# Side-chain swaps in a minibinder against a glutathione S-transferase domain protein

The target is a glutathione S-transferase N-terminal domain-containing protein from Burkholderiales, possibly one domain of it: MKLHWSPRSPFVRKVMVCAYETGVADRFECVRTPVAMDTPNLSLLRDNPLSKLPTLVLDDGSALFDSSVICEYLDTLHGGAPLFPANGSERFRALQQQAFADGLLDIYLLWRQERNKPPAQQRAQWLAAFSVKSDRFARRI

The starting minibinder has 65 residues: MTLEEFLLEIQKAAKKHNNIFLEFVAYELMDMLKEGGLSKDSPVYIAFKKAKKENPKYKKYVDLD

Co-folded model of the target and the binder:
């Protein structure tokens, strides 16, 4: 198997952490795949129409994305304690915790983009909304 | 709540639930907040950076220079 990979992608790093936790990191080759929103990668586009990292290409040539699907797939490749329980409320707790972590990452990537603008260009209402969200996240976890 | 206090709450939840995705996102947010103006002298930043560096599952991809 081949992973479309970049060390700069947070969601690629998520997949790598998952692969090391489950002991399956040697089951795929990391293929350095540069991506930018203004510079499409044609090799990646053949495997993922969204042109996003990570993308896992299976031995049959089919592809899995996003990082959540890849992590569940990797969890099927080992005989140890599963990251995703097979059934019941414990399974959906694990899925919800991954979704929460992914959503935090997405929200804080947007926040970082706003905070990195020159101060005169920053949207105060947007930054205030992130502060409200952060307080609520802490109560829910 | 400050962003530093929020990071500490995520870390607590990661330990409570023994969840690798909550643990992972705590380290990712720590690195983002450093880029967003978190002081290198912050005790929270120093503690998180040390914990991440000492964790075997993060060692291999942390050094990307």

The site is mostly helical. The binder's second helix lies across hydrophobic target residues, including V17, F84, L105 and Y108, bordered by the charged R13, E21 and R112. Its first helix covers target F137, A138 and I141.

All structures and binding changes here are computational predictions, not observations. Each design is made from, and compared with, the best so far, called the reference.

## L3F/G37E

What happens with a ring at position 3 and an acid at 37?

Prediction: L3F/G37E outperforms the start in silico and becomes the reference. In the first helix, F3 rests on target Y108, as leucine does. Loop glycine 37 has no steady partner, whereas glutamate meets target W111 and forms a salt bridge with target R115. Either swap may contribute.

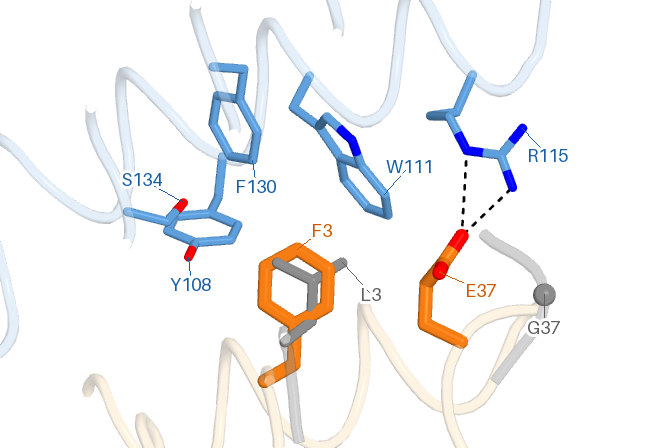
L3F/G37E near target Y108, W111 and R115, with old side chains gray, new ones orange and target residues blue. The close-ups each come from a single predicted structure, whose polar contacts are dashed; the text follows the consensus of the predictions, so the two can differ.

## N19L/K57R

How do leucine and arginine fare in the loops?

Prediction: N19L/K57R weakens the modelled interaction. Arginine keeps lysine's salt bridge to target E21. Leucine still touches target Q97 but cannot make asparagine's hydrogen bond to it, a plausible cost.

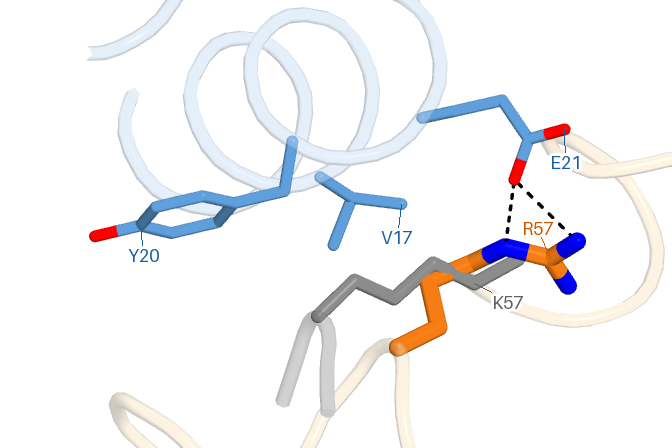
K57R beside target V17, Y20 and E21.

## F24M/E37K

What if a ring becomes methionine and a loop charge reverses?

Prediction: F24M/E37K underperforms badly in silico, with no reliable placement. In the reference, second-helix F24 covers target R13, K14 and V17, and E37 pairs with target R115. Methionine may cover less, and lysine may repel R115.

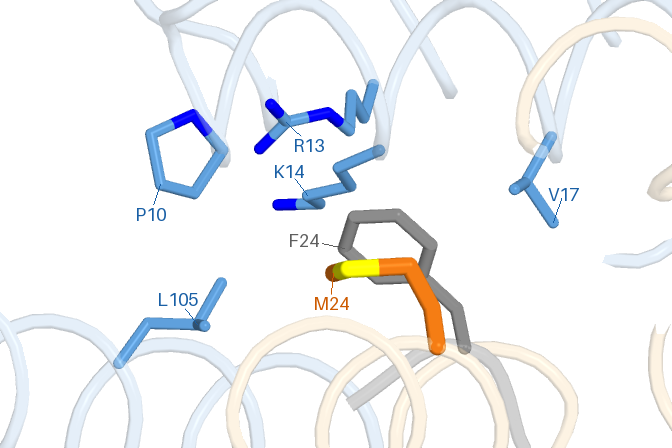
F24M among target R13, K14 and V17.

## N19D/F24V

How about aspartate at 19 and valine at 24?

Prediction: N19D/F24V has a negative predicted effect. Position 19 loses its hydrogen bond to target Q97. Valine keeps the ring's partners, but the binder shifts and its F6 leaves target L104 and F137. The smaller side chain may seat the helix differently.

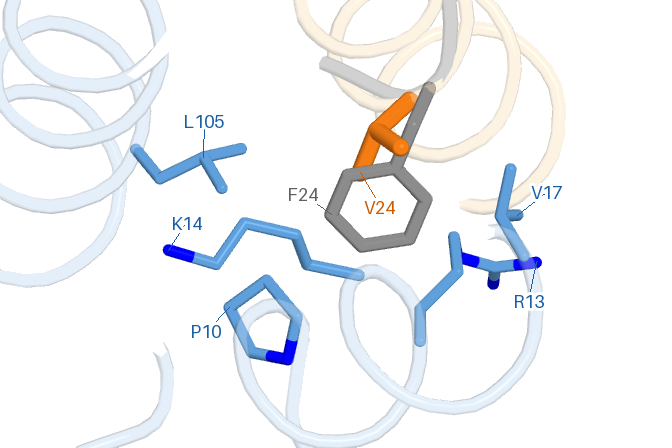
F24V against target R13, K14 and V17.

## F6I/L7F

Suppose phenylalanine moves one step along the first helix?

Prediction: F6I/L7F is predicted to be tolerated, with no clear change, so the reference stays. Isoleucine keeps target A138 but gives up target L104, Y108 and F137, while position 7 still lacks a steady partner. New contacts, including binder F3 with target W111, may compensate.

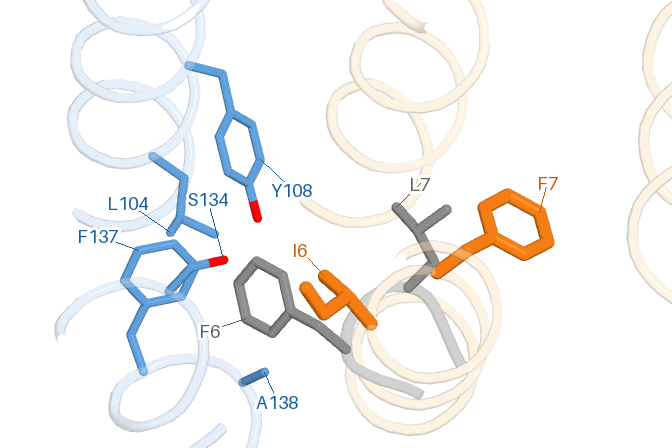
F6I/L7F near target L104, Y108, F137 and A138.

## I10F/E28A

What follows from enlarging residue 10 and trimming residue 28?

Prediction: I10F/E28A makes the modelled interaction much weaker, leaving the pose uncertain. Alanine cannot keep the salt bridge from second-helix E28 to target R13, and phenylalanine may crowd target I141, the partner of I10.

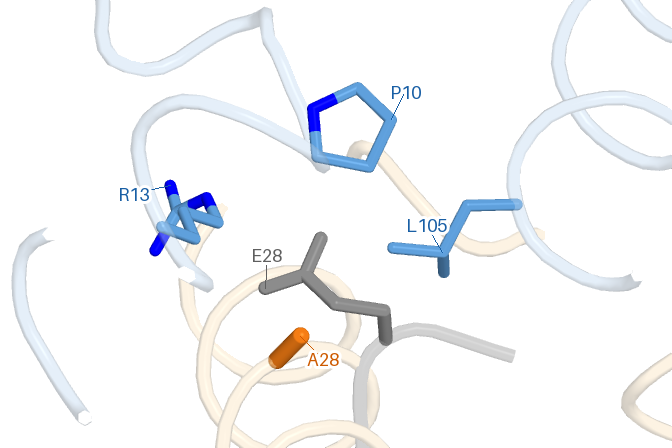
E28A beside target P10, R13 and L105.

## F6N/Y58N

What happens when two aromatics become asparagines?

Prediction: F6N/Y58N underperforms in silico. Residue 6 trades its hydrophobic patch for a hydrogen bond to target D135, loop residue 58 leaves target V17, and the binder shifts. The polar contact probably does not repay the lost burial.

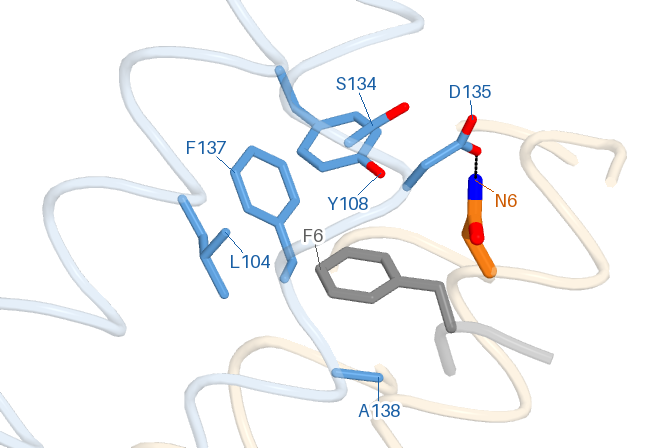
F6N near target L104, D135 and F137.

## F21Y/E28K

How does the second helix take an added hydroxyl and a reversed charge?

Prediction: F21Y/E28K is predicted to be very damaging, and no dependable complex emerges. F21 occupies a pocket of target K14, C71, F84 and Q98, where a hydroxyl may not fit. Lysine would face the like charge of target R13.

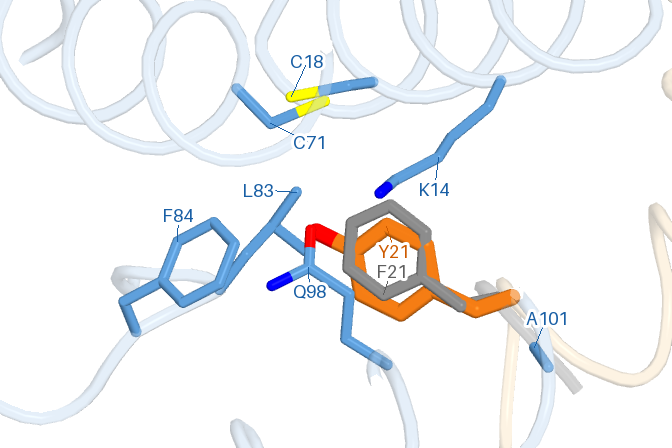
F21Y among target K14, C71, F84 and Q98.

## F6W/F24V

What if valine 24 comes with tryptophan at 6?

Prediction: With F6W/F24V, the modelled interaction gets weaker. Of phenylalanine's partners, tryptophan retains only target A138. Valine again keeps its neighbors in a shifted pose, which here brings binder E23 near the like-charged target E21.

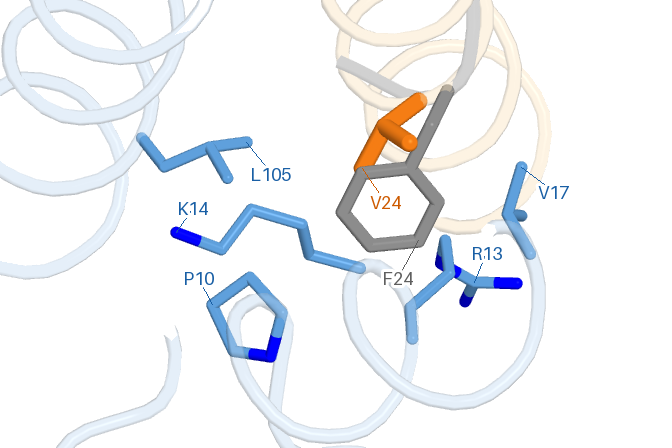
F24V with target R13, K14, V17 and L105.

## N55A/Y61F

What comes of removing polar groups from the binder's tail?

Prediction: N55A/Y61F has a positive predicted effect, and both swaps enter the reference. Position 55 has no steady contact before or after. Ring 61 stays on target R13 and M16 and exchanges target V17 for W5, an aromatic neighbor that may suit phenylalanine.

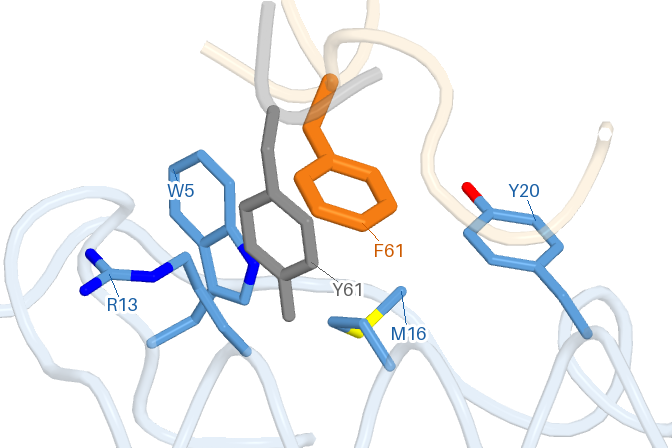
Y61F near target W5, R13 and M16, with the old binder laid onto the new pose.

## E28T/L64E

Suppose glutamate leaves position 28 and appears at 64?

Prediction: E28T/L64E underperforms severely in silico and cannot be placed with confidence. Threonine lacks the charge to pair with target R13, while L64 has no steady contact to lose. The missing salt bridge is the likelier cause, though E28 is never swapped alone.

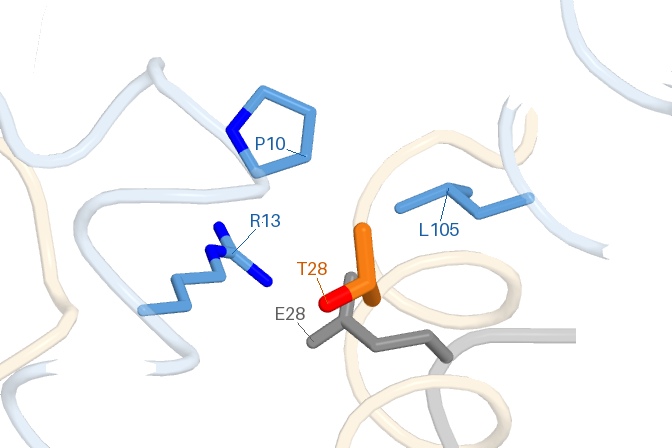
E28T beside target P10, R13 and L105.

## E9R/Y58V

What do arginine at 9 and valine at 58 bring?

Prediction: E9R/Y58V is predicted to be advantageous and becomes the reference. First-helix R9 lies against target I141, which glutamate only grazes, and residue 58 moves from target V17 to R32. In the shifted pose, binder K59 makes backbone hydrogen bonds with the target strand at C30 and R32. The gain may reflect this wider rearrangement.

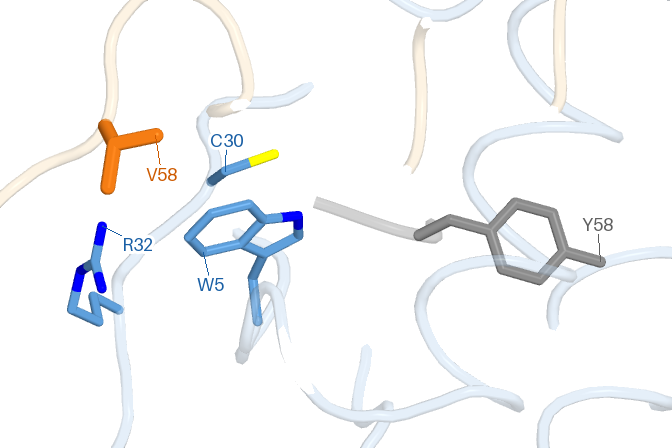
Y58V near target W5, C30 and R32, with the old binder laid onto the new pose.

## L22V/K59Q

How about a shorter residue 22 and an uncharged 59?

Prediction: L22V/K59Q has a negative predicted effect. Valine keeps leucine's contact with target Q97. Glutamine only brushes target R32, and the backbone bonds disappear, suggesting that side chains influence how this loop meets the strand.

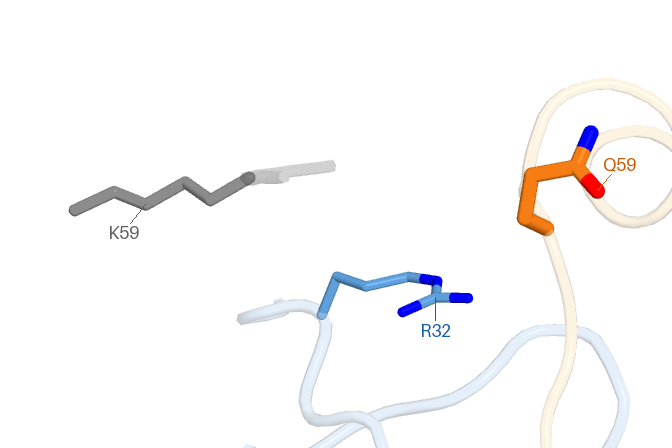
K59Q beside target R32, with the old binder laid onto the new pose.

## F61I/L64Y

What if the tail carries a ring at 64 instead of 61?

Prediction: F61I/L64Y is about neutral in silico, and the reference stands. Residue 61 moves from target S43 to R32, and the previously free position 64 merely skims target P34. This end seems permissive.

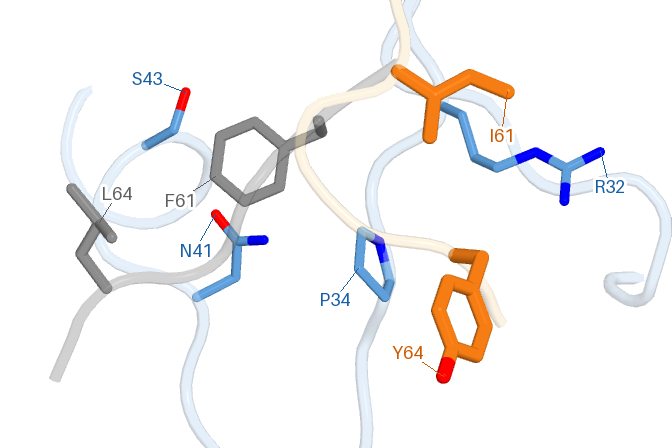
F61I/L64Y near target R32, P34 and S43.

## R9E/F61Y

What happens when two earlier swaps are undone?

Prediction: R9E/F61Y leaves the modelled interaction about the same and is not adopted. Glutamate also rests on target I141, and residue 61 trades target S43 for R32 and P34. Neither R9 nor F61 appears essential in this pose.

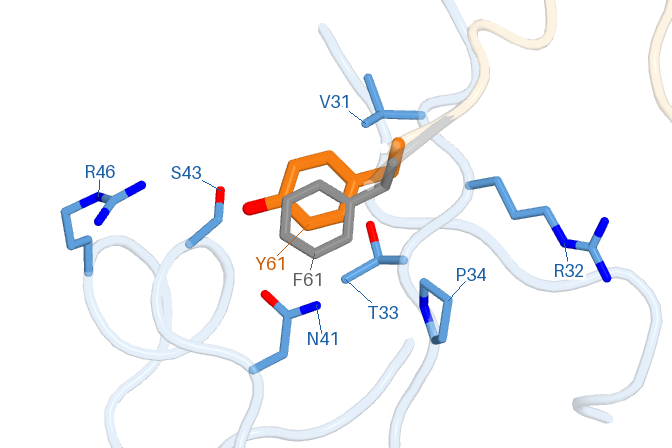
F61Y near target R32, P34 and S43.

## F21N/A51I

How do a polar residue 21 and a larger 51 fare?

Prediction: F21N/A51I is predicted to be highly damaging, with no trustworthy pose. Asparagine probably underfills the pocket around target F84, while isoleucine may crowd target R13, which third-helix A51 touches.

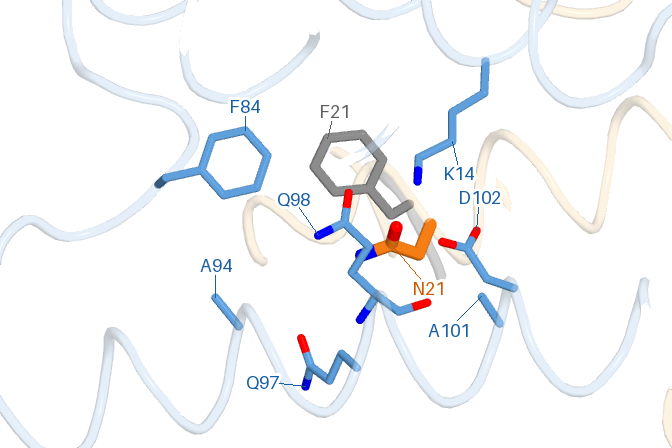
F21N among target K14, F84 and Q98.

## I20K/A51K

What about lysines at both 20 and 51?

Prediction: I20K/A51K has a strongly negative predicted effect, and the binding geometry is unresolved. I20 sits among target C18, E21 and L83, where burying a charge may be costly despite the nearby acid. Lysine 51 could repel target R13.

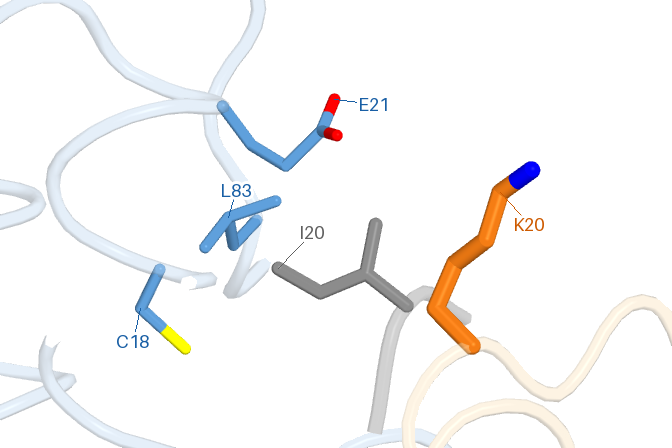
I20K among target C18, E21 and L83.

## L33A/E54S

What follows from shortening residues 33 and 54?

Prediction: L33A/E54S makes the modelled interaction far weaker. At the end of the second helix, alanine loses leucine's hold on target Y108 and W111. Loop residue 54 only grazes target W5 either way, so the lost hydrophobic contact is the likelier cause.

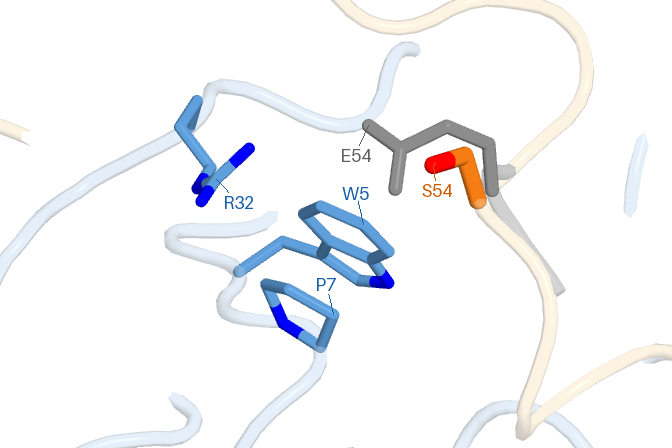
E54S near target W5, P7 and R32.

## What this target wants

The best design carries L3F/E9R/G37E/N55A/Y58V/Y61F and far outperforms the start in silico, with a confidently predicted interface: MTFEEFLLRIQKAAKKHNNIFLEFVAYELMDMLKEGELSKDSPVYIAFKKAKKEAPKVKKFVDLD

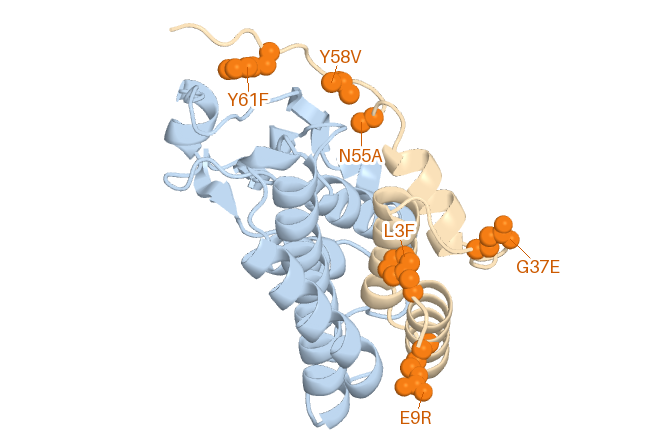
The final complex, with the target pale blue, the binder pale orange and side chains that differ from the start as orange spheres.

The predictions favor a hydrophobic face on the binder's second helix: I20 against target L83, F21 in the pocket at target F84, a ring at 24 over target V17, and L33 against target Y108 and W111. Alongside it, they favor an acid at 28 for target R13, asparagine at 19 for target Q97, and a loop around K59 that pairs with the target strand. Because the swaps come in pairs, these assignments are inferences.

Binder position 6 appears to prefer phenylalanine or isoleucine and 51 a small residue, while 9 and 61 allow variety. The predictions disfavor shrinking the hydrophobic anchors, making them polar, or placing positive charge opposite target R13.